Designing a minibinder for the strand edge of prefoldin subunit 6

An exposed strand edge asks a binder to satisfy backbone hydrogen bonds while also fitting the side chains around them. At this site on prefoldin subunit 6 from flowering plants (Mesangiospermae), those side chains mix greasy and charged groups across strands, loops and helices. All structures and binding effects described here were computed rather than measured, and may be mistaken.

Target sequence: MGSSSALRELQRELETKTNDHSKIQKDISKNHQVRKKYTIQLGENELVLKELDLLSDDANVFKLIGPVLVKQDLAEARANVRKRIEYITAELKRLDATLQDMEEKQNSKKEAIFKIQQRIQSLQAGKAKA

Starting binder: QPRVVIYIDYDYWEEYLDGLDVDGLRRVLEALARLLAKVKRALAAAIAASSGSSASISRITVLKIGVRNVERGIELAEEFLRRKEEEDNQ

Here is the predicted structure of the unmutated complex.
């Protein structure tokens, strides 16, 4: 493979890897937004559970379903909120693992791009010296 | 006096809202705005009637939680409305 053909192939590969890196960056950003949403929801549900634990058995607890308030037993409300907390906690753990994997892939793409750039510079420098 | 707490079932809310079109979401937001006004009026009345007793303070606290939860429901419905409006405009 000649020098000019090798350079053109490296430039194509650089463009491909750069596009891949940009896509991973967008996906990482989207996953961080979802993680932030769940982190906020977790804190809200923990606060609600704390307030429910302070109520006596004569308290009126309502669940908001769309525009409608539905009366609910205090014990049922506590159980539902606890289940929601468990769900969100598990989802955050999954998101953390996914983000770690994506960040490792992002770093691999950065390293590949850097190596391709070095090879292009070497080929261009060698050509100029000739 | 019984104390009131309002909380949101996020799982049902997301499914319910996802099934609505733009007009349905607007109707839900109008209904939630009316509910918010009612709960805020109940809170204002509880504050005005407060004796400073433990029961008075507890009722106010629970109504404040109710207001916050209706406001969060409105925020969620607004997010779904923005998404559906973008889909309809494409």
């Amino acid at each position: 493979m000649g020098s000019s053909s090798a350079l053109r192939e490296l430039q194509r590969e650089l463009e491909t890897k750069t596009n891949d890196h940009s896509k991973i960056q967008k996906d990482i950003s989207k996953n961080h937004q979802v993680r932030k949403k769940y982190t906020i929801q977790l804190g809200e549900n923990e606060l609600v559970l704390k307030e429910l634990d302070l109520l006596s058995d004569d308290a009126n607890v309502f669940k908001l379903i769309g525009p409608v308030l539905v009366k609910q037993d205090l014990a049922e409300a506590r159980a539902n909120v606890r289940k929601r907390i468990e769900y969100i906690t598990a989802e955050l753990k999954r998101l953390d693992a996914t983000l770690q994997d994506m960040e490792e892939k992002q770093n691999s793409k950065k390293e590949a791009i850097f190596k391709i750039q070095q090879r292009i510079q070497s080929l261009q420098a060698g050509k100029a010296k000739a | 006096q019984p104390r009131v707490v309002i909380y949101i079932d996020y799982d049902y809310w997301e499914e319910y809202l996802d099934g609505l079109d733009v007009d349905g979401l607007r109707r839900v937001l109008e209904a939630l705005a009316r509910l918010l006004a009612k709960v805020k009026r109940a809170l204002a009345a509880a504050i005005a009637a407060s004796s400073g007793s433990s029961a008075s303070i507890s009722r106010i606290t629970v109504l404040k939680i109710g207001v916050r939860n209706v406001e969060r429901g409105i925020e969620l419905a607004e997010e779904f409305l923005r998404r559906k409006e973008e889909e309809d405009n494409q």

Step 1. The binder substitutions R3→N, Y12→K and V62→N scored far above the start. The starting design had no reliable placement on the target, whereas N3 now made a backbone hydrogen bond with target N60, K12 rested on target I65, and N62 grazed target E51. No single substitution could be credited, and all three entered the running best.

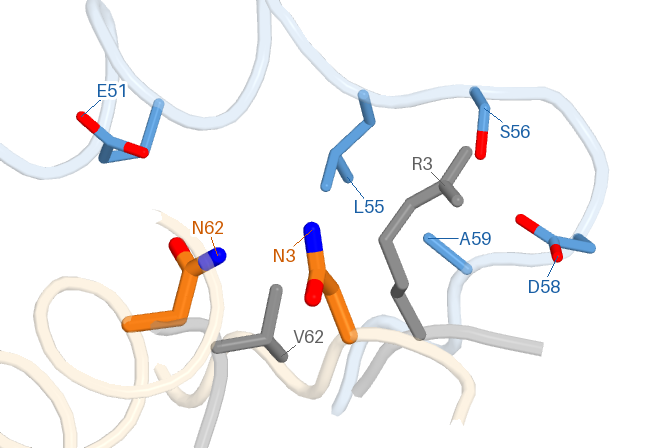
R3→N and V62→N near target E51, L55 and D58, with old side chains gray, new ones orange and target residues blue. In every panel, a dashed line is a polar contact in that particular model; the description keeps to bonds found in a majority of the models.

Step 2. V5→L, in the binder's strand, strengthened predicted binding and was kept. Both residues lay against target L52 and L55 and paired with the backbone of target N60 and F62. The longer leucine probably filled this hydrophobic patch better. Elsewhere, binder Y7 gained a hydrogen bond to target Q72, while binder L32 lost contact with target P67.

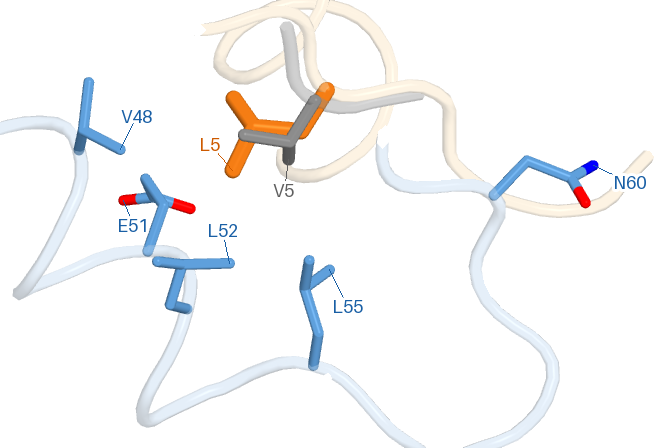
V5→L beside target V48, L52 and L55.

Step 3. With I6→Q, Y7→F and I65→A, the design scored far below the running best and could no longer be placed reliably. Binder I6 had touched target L69, Y7 had hydrogen-bonded to target Q72 and N80, and binder I65 had covered target L47 and E51. Losing either the tyrosine hydroxyl or the hydrophobic bulk could have been responsible.

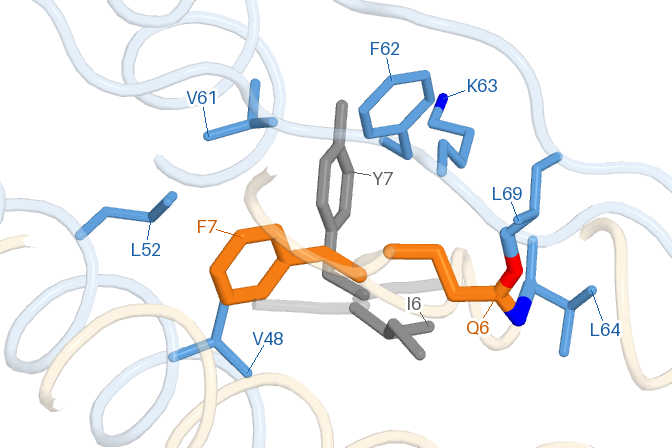
Y7→F and I6→Q among target V48, F62, K63 and L69.

Step 4. Y7→I and W13→I weakened predicted binding. I7 preserved the strand's backbone pairing but gave up packing against target V48, F62 and V81, along with the hydrogen bonds to target Q72 and N80. In the first helix, I13 kept the tryptophan's partners, so position 7 seemed the likelier cause.

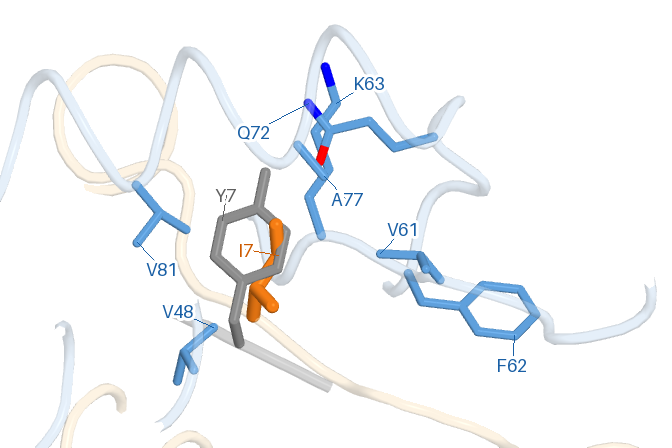
Y7→I facing target V48, F62, Q72 and V81.

Step 5. Pairing Y7→I with R72→G put the score far below the running best. The losses at position 7 recurred, and the binder's third helix also gave up its salt bridge to target E44. The steeper fall than in step 4 suggested a cost from removing that charge or from putting flexible glycine in a helix, though R72→G was not tested alone.

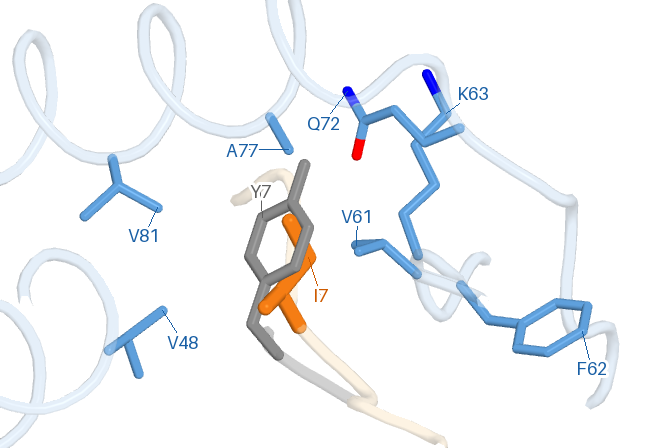
Y7→I with target V61, K63, Q72 and A77.

Step 6. Predicted binding was much weaker after I6→R, Y10→L and R72→A, and no dependable complex emerged. Arginine brought a charge to a position that had touched the greasy target L69. The other substitutions removed a ring lying on target Q41 and R84 and the charged partner of target E44. Any of these could have contributed.

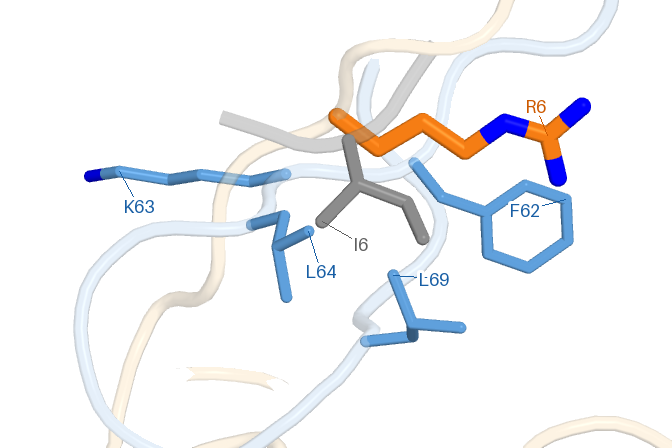
I6→R near target F62, L64 and L69.

Step 7. D9→L, D11→N and Y16→V scored far below the running best, leaving the binder's placement uncertain. D9 and D11 had formed salt bridges with target K63 and R84, respectively, and Y16 had covered the target loop at G66 and P67. Neutralizing both acids while shrinking that cover plausibly removed too much support at once.

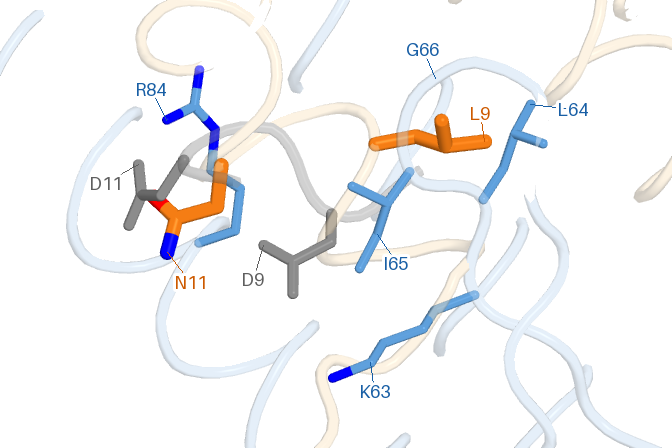
D9→L and D11→N near target K63 and R84, with the variant laid onto the earlier design's pose.

Step 8. W13→S and R68→M gave stronger predicted binding, and both joined the running best. Tryptophan had leaned on target L64, I65 and G66, whereas the small serine hydrogen-bonded to the backbone of target L64 and G66. Methionine settled against target E44, which arginine had only brushed, and binder L32 regained target P67. A closer fit at either site could explain the gain.

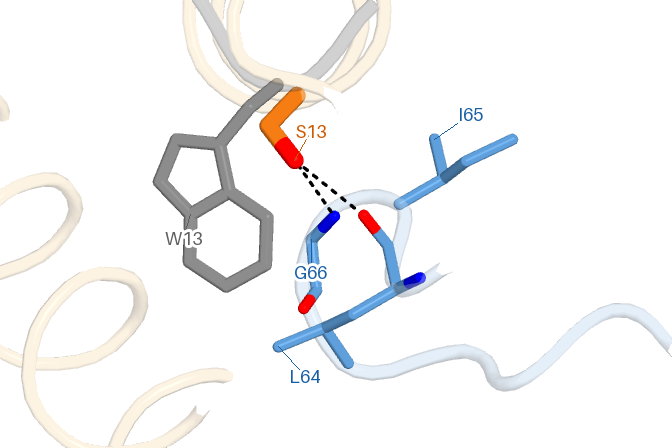
W13→S beside target L64, I65 and G66.

Step 9. The combination L32→K, V70→F and R72→K made predicted binding much weaker, with no trustworthy arrangement of the chains. In the second helix, L32 had nestled against target L64 and P67, a nonpolar setting likely to disfavor lysine. V70 had only skimmed target L64, and R72 had paired with target E44. Crowding by phenylalanine and the shorter reach of K72 were also possible causes.

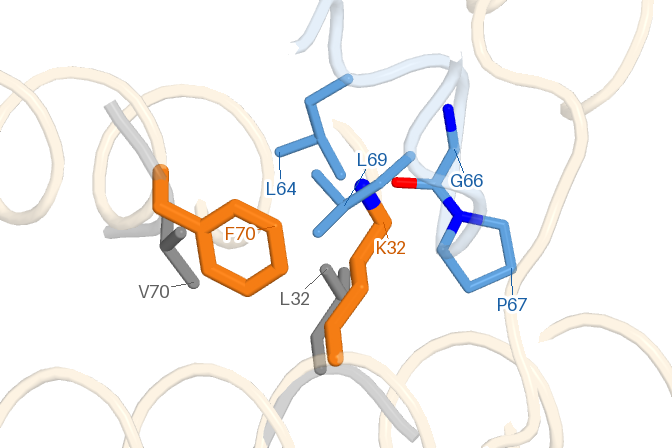
L32→K and V70→F near target L64, P67 and L69, with the variant superimposed on the earlier design's pose.

Step 10. Y10→T, K12→F and T61→H scored level with the running best and were not retained. T10 kept contact with target R84 but lost target Q41, F12 took over the contact with target I65, and H61 added a hydrogen bond to target E51. These positions may have been tolerant, or gains and losses may have cancelled.

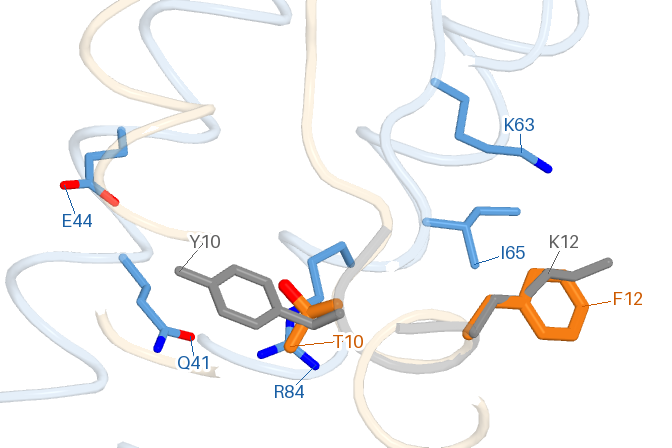
Y10→T and K12→F near target Q41, I65 and R84.

Step 11. Introducing V4→Y and I6→Y into the strand weakened predicted binding. Y4 touched target N60 as well as F62, and Y6 touched target F62 as well as L69. The added contacts did not explain the decline, a reminder that touching more of a target need not mean fitting it better.

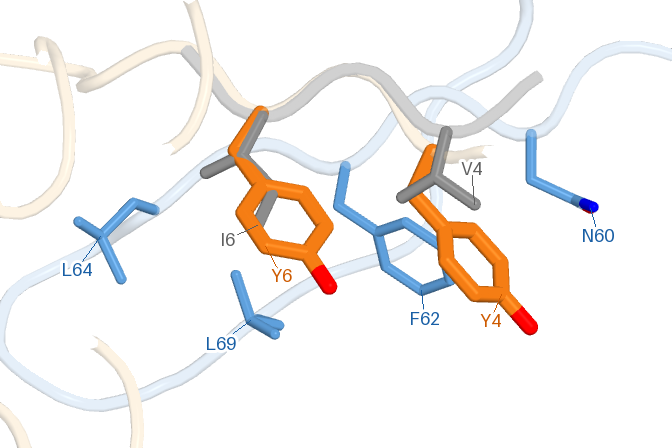
I6→Y and V4→Y alongside target N60, F62 and L69.

Step 12. The variant carrying Y7→W and I65→Y scored below the running best. W7 kept the backbone pairing and the hydrogen bond to target Q72, but lost the one to target N80 and the packing against target V61 and F62. Y65 still met target L47 and E51. Tryptophan's shape may have suited the pocket less well, although its effect was not isolated.

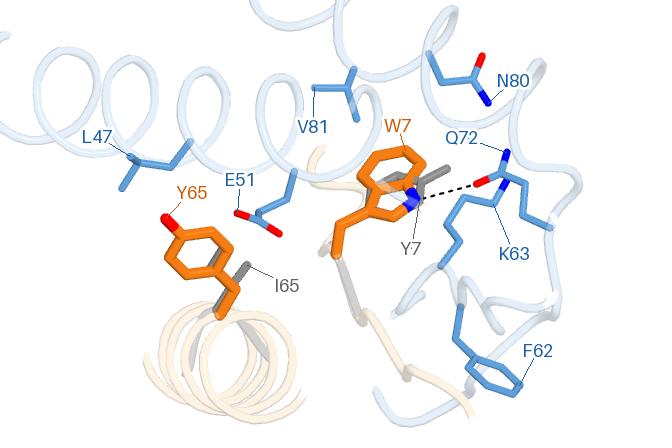
Y7→W and I65→Y with target L47, E51, Q72 and N80.

Step 13. Predicted binding fell with L5→V and N62→M. V5 retained the same target partners as leucine, and M62 rested on target L55, which asparagine had scarcely reached. Because step 2 had favored leucine over valine on its own, shortening position 5 was the likely cost.

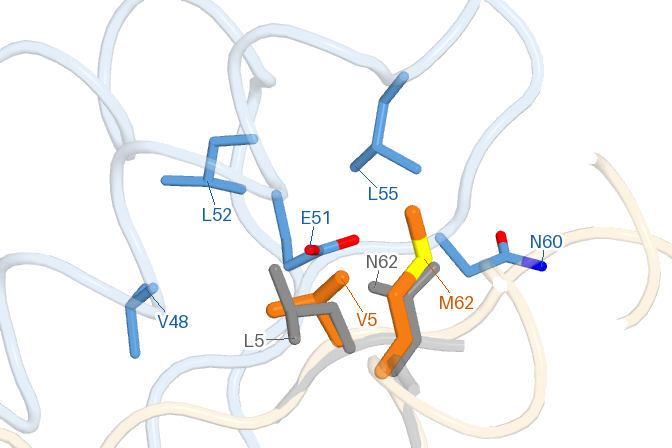
L5→V and N62→M near target E51, L52 and L55.

Step 14. L5→A, I8→L and Y10→E together scored below the running best. A5 held its backbone hydrogen bonds and touched target V61, but no longer reached target L52 or L55. L8 met target L64, and E10 traded contact with target Q41 for a salt bridge to target R84. The result was consistent with position 5 needing hydrophobic bulk.

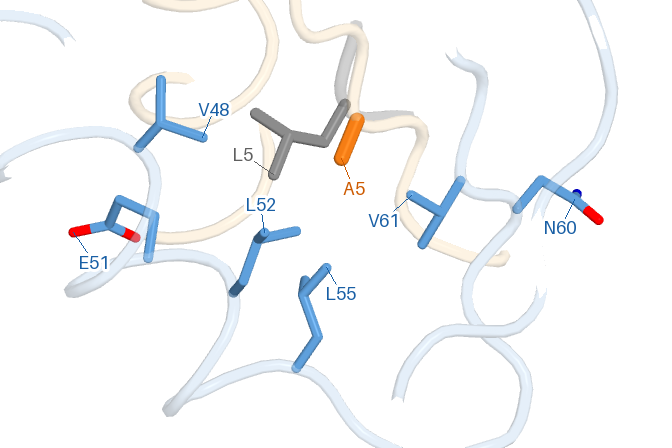
L5→A among target L52, L55 and V61.

Step 15. P2→Q and I65→K produced far weaker predicted binding. Q2 gained hydrogen bonds to target D58 and N60, and K65 formed a salt bridge with target E51. However, position 65 lost target L47, and its helix neighbors T61 and M68 lost their packing against target E51 and E44. The new polar contacts apparently could not make up for a less well seated helix.

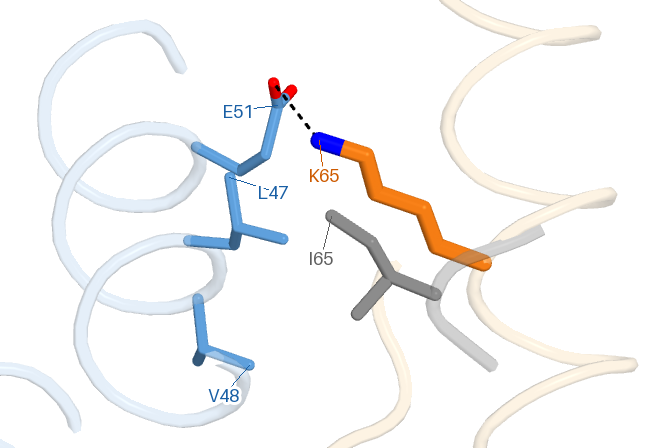
I65→K opposite target L47, V48 and E51.

Step 16. Y10→F, K12→H and Y16→F left predicted binding about the same, so the running best stood. Each replacement kept its predecessor's partners: target Q41 and R84 for F10, target I65 for H12, and target G66 and P67 for F16. Neither tyrosine hydroxyl therefore appeared essential.

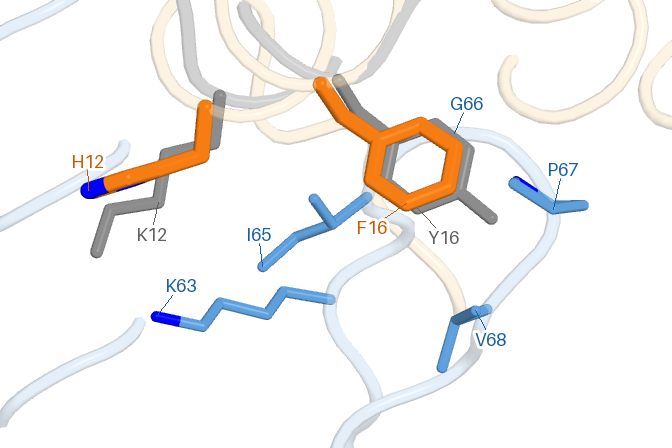
Y16→F and K12→H beside target I65, G66 and P67.

Step 17. N69→Q, in the third helix, scored on a par with the running best and was set aside. Asparagine had lightly touched target V48 and L64, and glutamine added only a glancing contact with target E44. Neither amide seemed to contribute much to the interface.

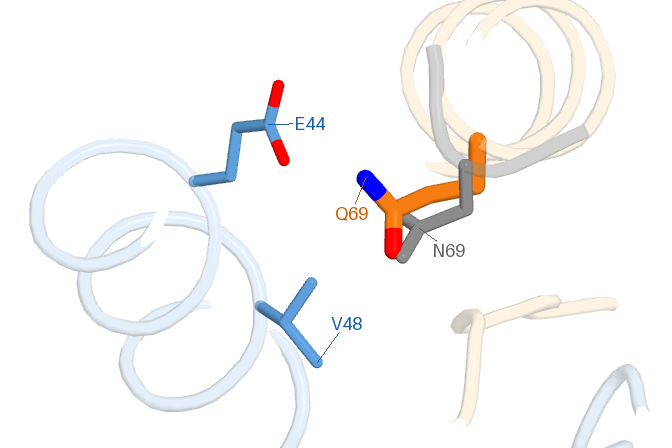
N69→Q near target E44 and V48.

Step 18. On its own, I8→L made no appreciable difference to predicted binding and was not kept. Leucine sat more fully against target L64, while elsewhere binder E79 gained a salt bridge to target K37 and R72 lost packing against target E44. This suggested that the decline in step 14 came from the other substitutions.

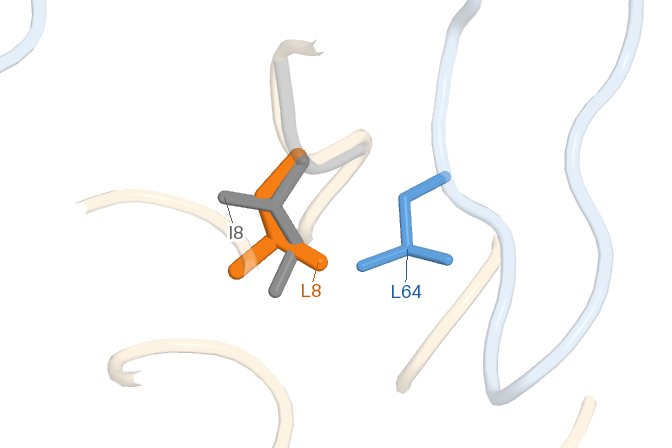
I8→L next to target L64.

Step 19. D9→S, in the loop after the strand, roughly matched the running best's score and did not replace it. Serine kept the packing against target K63 and the backbone hydrogen bond to target L64. The salt bridge to target K63 disappeared, as did that between binder D11 and target R84, so losing those bridges alone probably did not account for step 7.

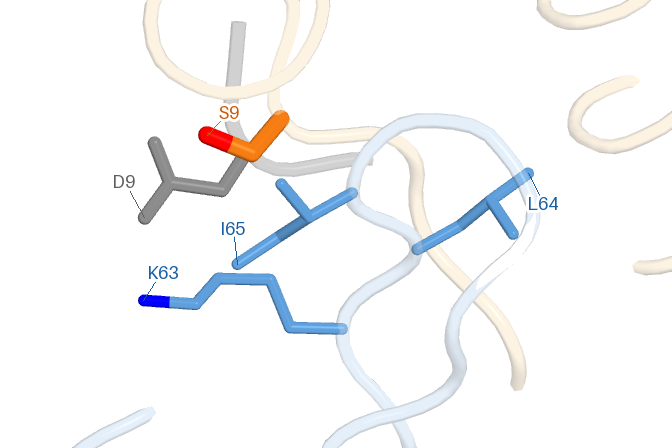
D9→S beside target K63, L64 and I65.

The best design overall came from step 8 and carried R3→N, V5→L, Y12→K, W13→S, V62→N and R68→M. It scored far above the start, and its interface was predicted with confidence.

Final binder: QPNVLIYIDYDKSEEYLDGLDVDGLRRVLEALARLLAKVKRALAAAIAASSGSSASISRITNLKIGVMNVERGIELAEEFLRRKEEEDNQ

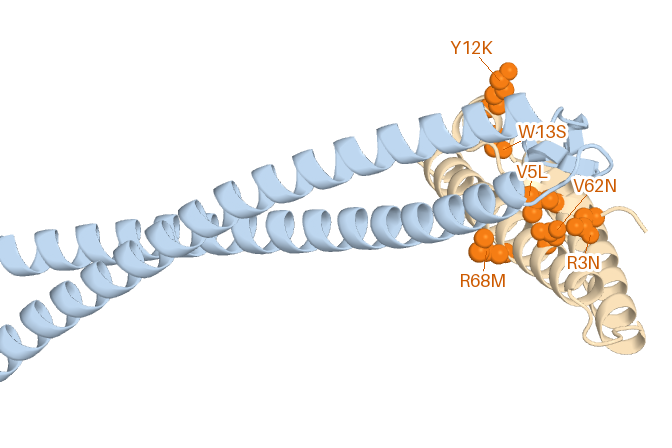
The whole final complex, with the target pale blue, the binder pale orange and side chains that differ from the start shown as orange spheres.

Against this target, the predictions favored a binder strand whose backbone paired with target N60, F62 and L64 through binder positions 3, 5, 7 and 9. Leucine suited position 5, against target L52 and L55. Tyrosine suited position 7, where it combined hydrophobic packing with hydrogen bonds to target Q72 and N80, and isoleucine at position 6 covered target L69. Every variant replacing I6 or Y7 scored lower, although each carried other substitutions too.

Around that strand, the favored design offered a small hydrogen-bonding residue at position 13, a ring at 16 and a nonpolar side chain at 32 to the target's L64 to P67 stretch. On the binder's third helix, I65 covered target L47 and E51, while M68 and R72 met target E44. Binder positions 8, 9, 10, 12 and 69 accepted some variation. With the caution that most substitutions were tested in groups, the predictions argued against shrinking position 5, placing tyrosines at both 4 and 6, putting positive charge at 6, 32 or 65, and replacing R72.